Student: What surface of the target does this binder cover?

Tutor: The target is a methicillin resistance protein from Bacillota. A long loop of the 92-residue minibinder runs across aromatic and charged side chains, while its first helix lies against a largely hydrophobic target helix and a neighboring loop. Every structure and outcome here is a computed prediction, not a measurement.

Student: The target sequence is: MERVTKENLDQYEAFIKKHPKGLFQHSSKWAKVKSAWKWEAVMLRDEDGNIKGSADVLIRTVPVIKASLLYCCRGFVADEDDFATFDALFAALLDIAKEYHGYCIKIDPEITVENKAYKQHLLSKGFVELNPGCMDFENVQPRFVYCFDYNGLNEQELMLTFKPDYRNRIRKAPKKGVEVKVMGTEALDDFVRIMQETGERDNFSTRPKSYFEQIMNCMGEDCRLYMAYYEGKAIAGTLAIKWGQNVMKYQYGASSNAHRNVYPNYALQWAMMQWGMECGCKVYDFGGISGDCQNPDNPHYGLWRFKHGFGGYMKEFIGEFDYVINKPVYHLYNLATKVLEKVRK

The starting binder is: GKSRFRGRVSLNPYVEPYDNGLDIDPADEKILVFIIVHLIRLVNPSLGRRDRRRLERFLAETATDDDAEALEDIDELTRRFDAYRAAVGDDN

Backbone model:
């Protein structure tokens, strides 16, 4: 077991880009986006010296009490049936937790519910499942996401998998005057303005411009900002992040209610899908949906209604789990965040 | 509020709802630290002068008119934090 350092970082990054479980959240680039957190990673080599597994954590120390949350976003990067590697990586994270006075290790693995053995292994190690049976956005990462597989389809074949009215909207957007452009950070003022305008005031908290700027600067070629223009004005935008050939991810969106009739969001999704195809990505990830997605009375129904018209499928993850190291601190912190919610309201 | 909004994602279906609650902006972090200190004081009735001054400085920097109603028993919570710090050991 070895700690990732500046001397071996390139080997770690190459492994994360190659392994099927590797995501941008595991990268040192994403760690730089999360500059308020410290970052630690470990990797395990086989007998031939090849990396066979890794784990990384974002670490946030609570001021005054000097205790830390360790967040292992999307879990370990290792074969999901290799529990010996799981146990070695977990032991190394516990050693890191000691160094940082960790009170909890939180994990939300890139593992679907069909892998019951993985969930049972987590539970056997002392992890506790959070929000069991949750259907919405109770967890830190979405429990349910909407995806499609590229399956080697060309552009025309992919378009044919969409609902007919979706194909029509994609074709009509440019005819109606919508222009989609790849933009740099110079477009972020418009992106943030549109995001704030389209959220109900006081009902949707959005990130500041500096956060998106940090993402674009740190992720570089792995990130694109797409902006949709109509009559010379920015009316919608999306931020896409790719990781190797594993995934093209629709990460953030901003859209005005005022110009839905020219279909900017259909054009934007199509542009991101085309980029995933050009990069040879295996999966397009639309992001979160409700697990109760076909219930029109669910306030999140619109997410599924929009996303499912592009074909694809729902993916359900096994959930979010905490390994509690310091019970008094863990419960104190959880109570404090509940009080904060009431105060900031 | 913000927490209720996250649990009730925007009805605009073109806005990606994800933005997890683990990141804390600096203003919220200061209030969170104040809350932690006061919760500690509820369980530990002795707090040294250094920790009291640290708490008082933090409160002066973070309290707003809107926050005042939720924090109106600050002096009592401060007294209780004194006790908590003494019981858990202040190595510095």
């Amino acid at each position: 077991m070895e700690r990732v350092t500046k001397e071996n970082l390139d080997q770690y990054e190459a492994f994360i880009k190659k392994h099927p479980k590797g995501l941008f959240q595991h990268s040192s680039k994403w760690a730089k986006v999360k500059s308020a957190w410290k970052w630690e990673a470990v990797m395990l080599r086989d007998e031939d010296g090849n990396i066979k597994g890794s784990a990384d954590v974002l670490i946030r120390t609570v001021p005054v009490i000097k205790a830390s949350l360790l967040y292992c976003c999307r879990g370990f990067v290792a074969d999901e049936d290799d529990f010996a590697t799981f146990d070695a990586l977990f032991a190394a994270l516990l050693d890191i937790a000691k160094e940082y006075h960790g009170y909890c290790i939180k994990i939300d693995p890139e593992i679907t519910v069909e892998n019951k053995a993985y969930k049972q292994h987590l539970l056997s190690k002392g992890f506790v499942e959070l929000n069991p049976g949750c259907m919405d956005f109770e967890n830190v990462q979405p429990r349910f996401v909407y995806c499609f597989d590229y399956n080697g389809l060309n552009e025309q074949e992919l378009m044919l998998t969409f609902k007919p009215d979706y194909r029509n909207r994609i074709r009509k957007a440019p005819k109606k005057g919508v222009e989609v452009k790849v933009m740099g950070t110079e477009a972020l003022d418009d992106f943030v303005r549109i995001m704030q305008e389209t959220g109900e005031r006081d009902n949707f908290s959005t990130r500041p411009k500096s956060y998106f700027e940090q993402i674009m600067n740190c992720m570089g070629e792995d990130c694109r900002l797409y902006m949709a223009y109509y009559e010379g004005k920015a009316i919608a935008g999306t931020l896409a992040i790719k990781w190797g050939q594993n995934v093209m991810k629709y990460q953030y969106g901003a859209s005005s209610n005022a110009h839905r009739n020219v279909y900017p969001n259909y054009a934007l999704q199509w542009a991101m899908m085309q980029w995933g195809m050009e990069c040879g990505c295996k999966v397009y990830d639309f992001g979160g949906i409700s697990g109760d997605c076909q219930n029109p009375d669910n306030p999140h129904y619109g997410l599924w209604r929009f996303k499912h018209g592009f074909g694809g499928y729902m993916k359900e993850f096994i959930g979010e789990f905490d390994y509690v190291i310091n019970k008094p601190v863990y419960h104190l912190y959880n109570l404090a965040t509940k009080v904060l919610e009431k105060v900031r309201k | 509020g913000k927490s209720r909004f996250r649990g009730r994602v925007s009805l605009n279906p073109y806005v990606e709802p994800y933005d997890n609650g683990l990141d804390i902006d600096p203003a919220d972090e200061k209030i969170l630290v104040f809350i932690i200190v006061h919760l500690i004081r509820l369980v530990n009735p002795s707090l040294g002068r250094r920790d009291r001054r640290r708490l008082e400085r933090f409160l002066a920097e973070t309290a707003t008119d809107d926050d005042a109603e939720a924090l109106e028993d600050i002096d009592e919570l401060t007294r209780r934090f004194d006790a908590y710090r003494a019981a858990v050991g202040d190595d510095n």

The first trial is G7->H, at a binder loop position with no stable target contact. What happens?

Tutor: It ranks about the same, so the start remains the working design. H7 only grazes target F137, E138 and N139, probably too lightly to matter.

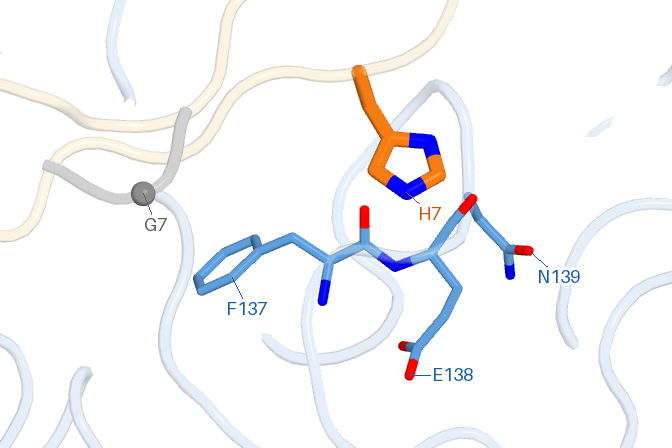
G7->H near target F137, E138 and N139, with the old binder overlaid on the new pose, the old residue gray, the new orange and target residues blue. These views use one predicted model apiece and draw its polar contacts as dashes; the discussion ignores those that don't recur across predictions.

Student: What about Y18->Q with L32->W? Binder loop residue Y18 rests against target V140, Q141 and P142, and L32, in helix 1, against target Y333, A336, T337 and L340.

Tutor: Predicted affinity falls, and the variant has no reliable pose. Losing the aromatic ring or crowding the helix could each be responsible.

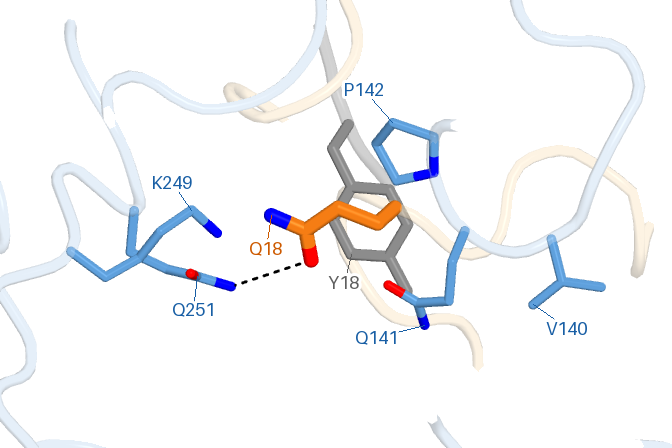
Y18->Q with target V140, Q141 and P142.

Student: And R6->Y with F58->W? In the binder's loop, R6 brushes target F137, while F58 in helix 2 has no lasting contact.

Tutor: The modelled interaction gets stronger, and this becomes the working design. Y6 lies against target S205, T206 and R207, and binder D19 gains a salt bridge to target K34. W58 has no consistent partner here, so the tyrosine's packing is a plausible cause, though neither replacement is tried alone.

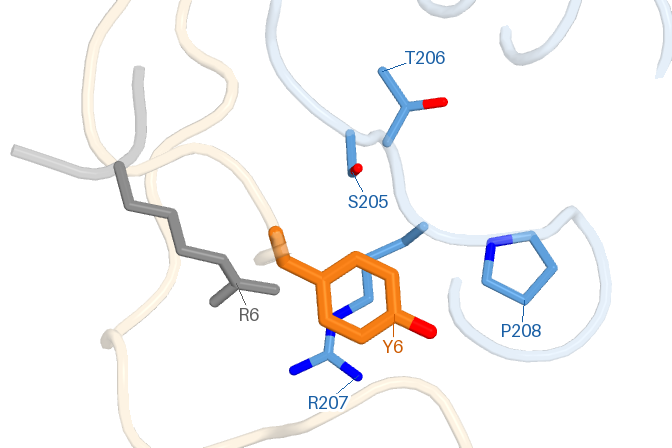
R6->Y with target S205, T206 and R207, the old binder overlaid on the new pose.

Student: How does D73->I fare, at a helix 3 position without a regular target partner?

Tutor: Predicted affinity is essentially unchanged, and the replacement is not kept. I73 finds no partner either, which may be why.

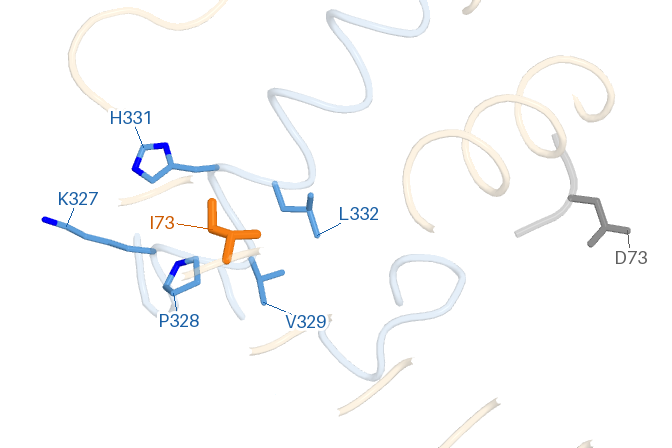
D73->I with target P328, H331 and L332, the old binder overlaid on the new pose.

Student: Next is D23->F with I40->F. Binder loop residue D23 forms salt bridges with target K34 and R207 and a hydrogen bond with target W37. I40, in helix 1, touches target L332.

Tutor: This ranks far worse, and its placement is uncertain. Phenylalanine cannot reproduce the carboxylate's interactions with that basic patch, a likely cost, although extra bulk at position 40 may contribute.

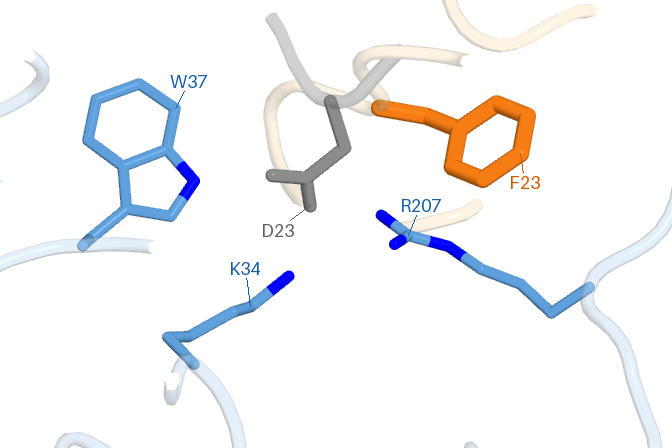
D23->F with target K34, W37 and R207.

Student: What of F5->Q with L32->F? Binder loop residue F5 contacts target L340 and E341, and binder L32 sits against the same target helix.

Tutor: The modelled interaction gets weaker, with no dependable pose. Both trials placing an aromatic at position 32 lose ground, suggesting leucine fits better, but each also removes an aromatic elsewhere.

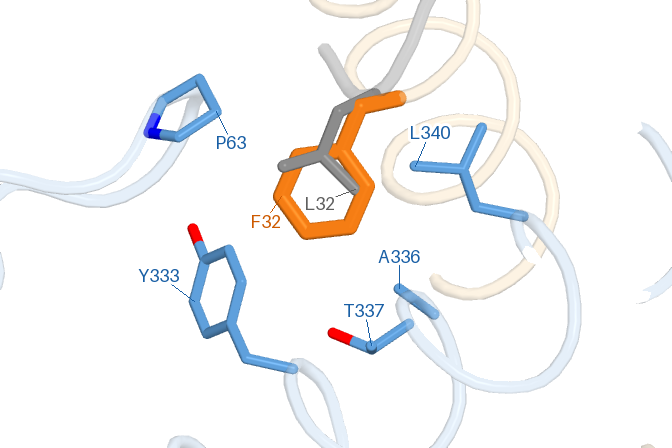
L32->F with target Y333, A336, T337 and L340.

Student: And I36->M in helix 1, where isoleucine touches target Y333?

Tutor: The ranking hardly moves, so I36 stays. Methionine also reaches target V62, I65 and L332, but binder V37 loses target V64 and binder F5 loses target E341, perhaps offsetting that.

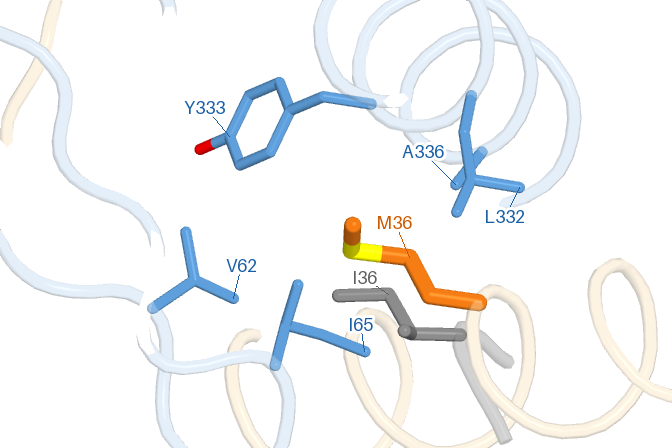
I36->M with target V62, I65, L332 and Y333.

Student: What follows from E29->P with A63->F? E29, in helix 1, forms a salt bridge with target R60, and binder loop residue A63 skims target K342.

Tutor: Predicted affinity is far lower, and no trustworthy pose emerges. Proline removes the charge and may distort the helix, but its effect cannot be separated from the phenylalanine's.

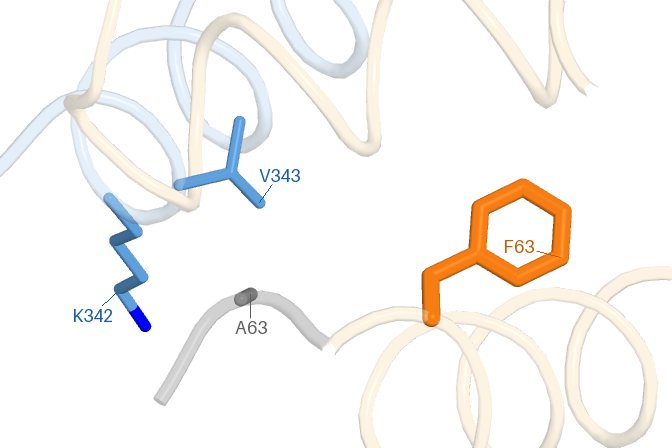
A63->F with target K342 and V343, the variant overlaid on the earlier design's pose.

Student: Binder D28, in helix 1, pairs with target R344. What does D28->E do?

Tutor: Predicted affinity holds about level, and D28 stays. E28 loses the salt bridge and merely brushes target L340, suggesting that this charge pair contributes little.

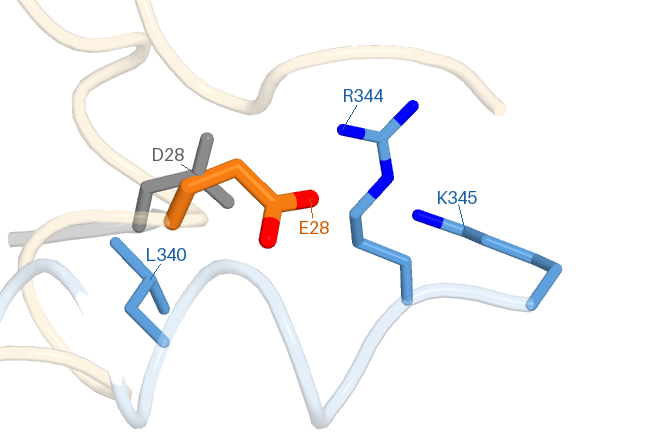
D28->E with target L340, R344 and K345.

Student: How about D51->L, in helix 2, where aspartate has no persistent target contact?

Tutor: Predicted affinity rises sharply, giving a new working design. L51 settles against target V64, and binder R54 hydrogen-bonds to that valine's backbone. Exchanging a charge for a nonpolar side chain probably lets helix 2 approach this hydrophobic loop.

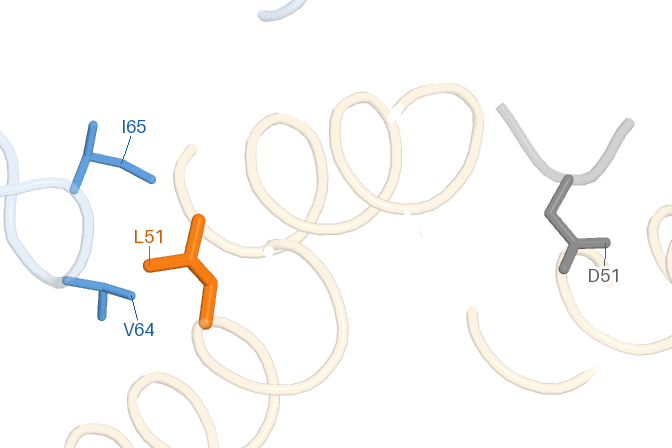
D51->L with target V64 and I65, the old binder overlaid on the new pose.

Student: Then E16->L with R54->Y? Binder loop residue E16 contacts target Y250 and Y252, shares a backbone hydrogen bond with G253 and pairs with K307. Binder R54 holds target V64 but sits near the like-charged target K66.

Tutor: The variant ranks about the same and is set aside. L16 lies against target Q251 and Y252, while Y54 scarcely reaches target V64. Relief of charge repulsion might balance the lost polar bonds.

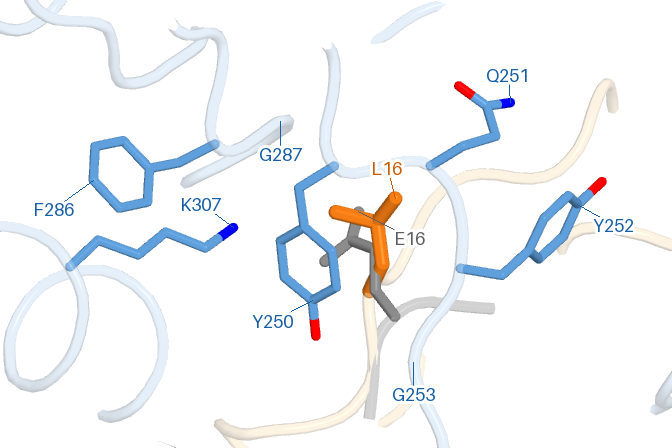
E16->L with target Y250, Q251, Y252 and K307.

Student: What about V33->W in helix 1, where valine meets target P63 and V64?

Tutor: It ranks worse. Tryptophan adds target V62, I65 and Y333, but binder I36 loses target I65 and binder L39 loses target A336. The large ring seems to disturb its neighbors' packing.

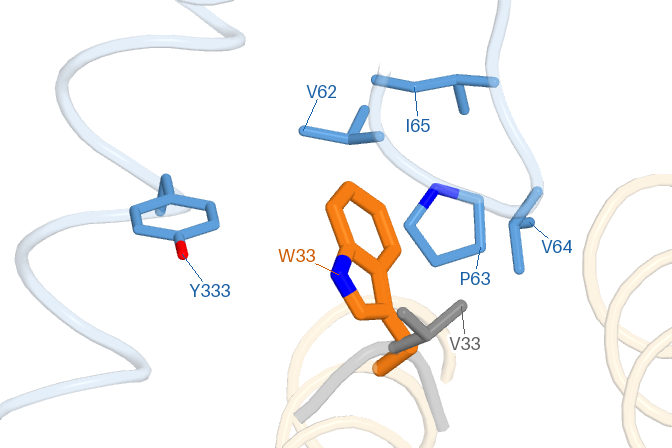
V33->W with target V62, P63, V64, I65 and Y333.

Student: And I36->M in this working design, where isoleucine touches target I65, Y333 and A336?

Tutor: Again the modelled interaction is about as strong, and I36 remains. Methionine contacts target V62, I65, L332 and Y333, apparently an equivalent hydrophobic fit.

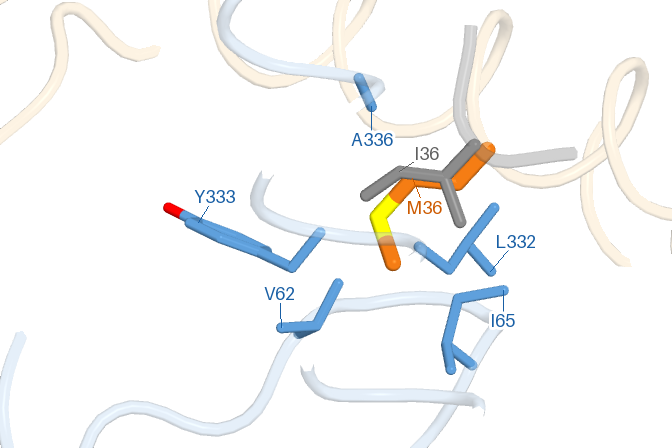
I36->M with target V62, I65, L332, Y333 and A336.

Student: Binder D73 now forms a salt bridge with target R344. What does D73->I do here?

Tutor: Predicted affinity is higher, and the replacement joins the working design. I73 lies against target R344, while binder E69 takes up a salt bridge to it. The contrast with the earlier trial may arise because position 73 now reaches the target.

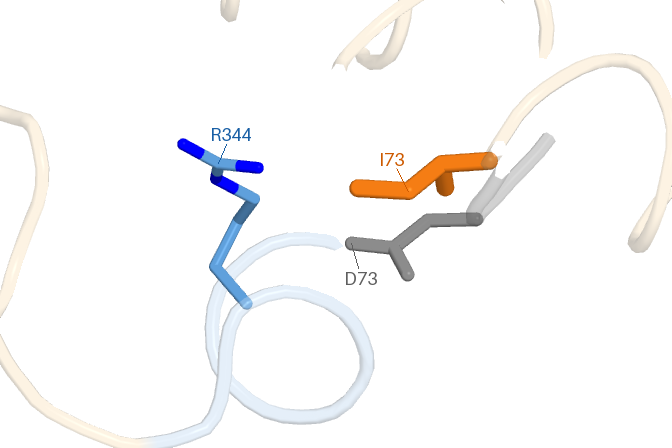
D73->I with target R344.

Student: What about S10->A with L51->V? Binder loop residue S10 hydrogen-bonds to target D202 and touches F204, while binder L51 now only grazes target V64 and I65.

Tutor: The ranking is much the same, so neither is kept. A10 retains target F204, and V51 brushes target V64. The hydrogen bond looks dispensable, and being nonpolar may matter more than size at position 51.

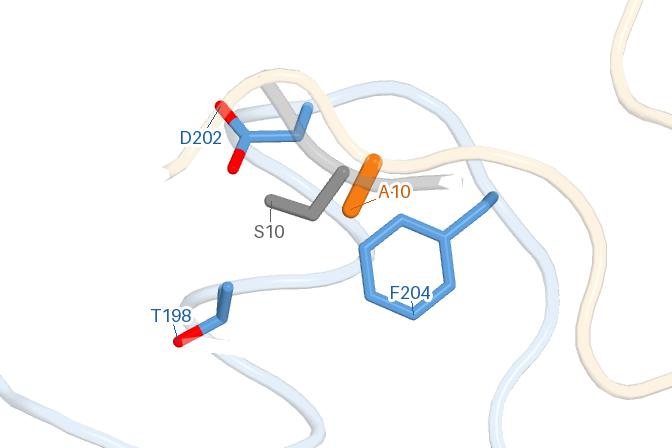
S10->A with target T198, D202 and F204.

Student: Which design ranks best overall?

Tutor: The one carrying R6->Y, F58->W, D51->L and D73->I. It ranks far better than the start, with a confidently predicted interface. Its sequence is: GKSRFYGRVSLNPYVEPYDNGLDIDPADEKILVFIIVHLIRLVNPSLGRRLRRRLERWLAETATDDDAEALEIIDELTRRFDAYRAAVGDDN

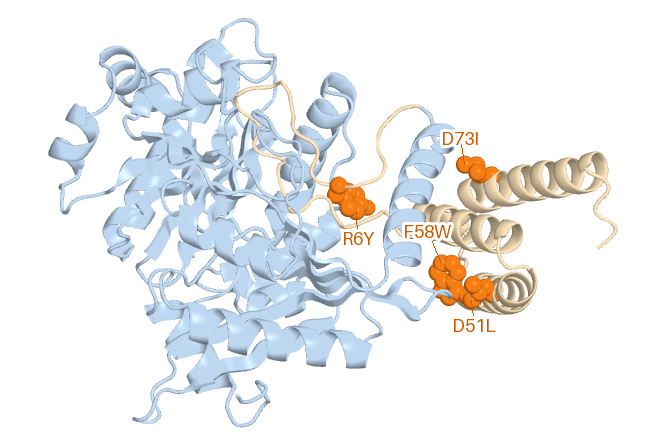
The final complex, with the target pale blue, the binder pale orange and side chains differing from the start as orange spheres.

Student: What does this target want from a binder?

Tutor: In the binder's loop, the predictions favor acidic D23 beside target K34 and R207, and aromatics at 5, 6 and 18, though that evidence comes from paired replacements. Binder Y14 and L22 also pack against the target but are never varied.

In helix 1, they favor aliphatic side chains at 32, 33 and 36, in a hydrophobic face that includes I35, L39 and I40. They also favor a nonpolar residue at 51 near target V64 and, once helix 3 reaches target R344, isoleucine at 73.

They disfavor tryptophan at 33 and, less certainly, aromatics at 23, 32, 40 or 63 and proline at 29. Touching more target residues does not by itself raise predicted affinity.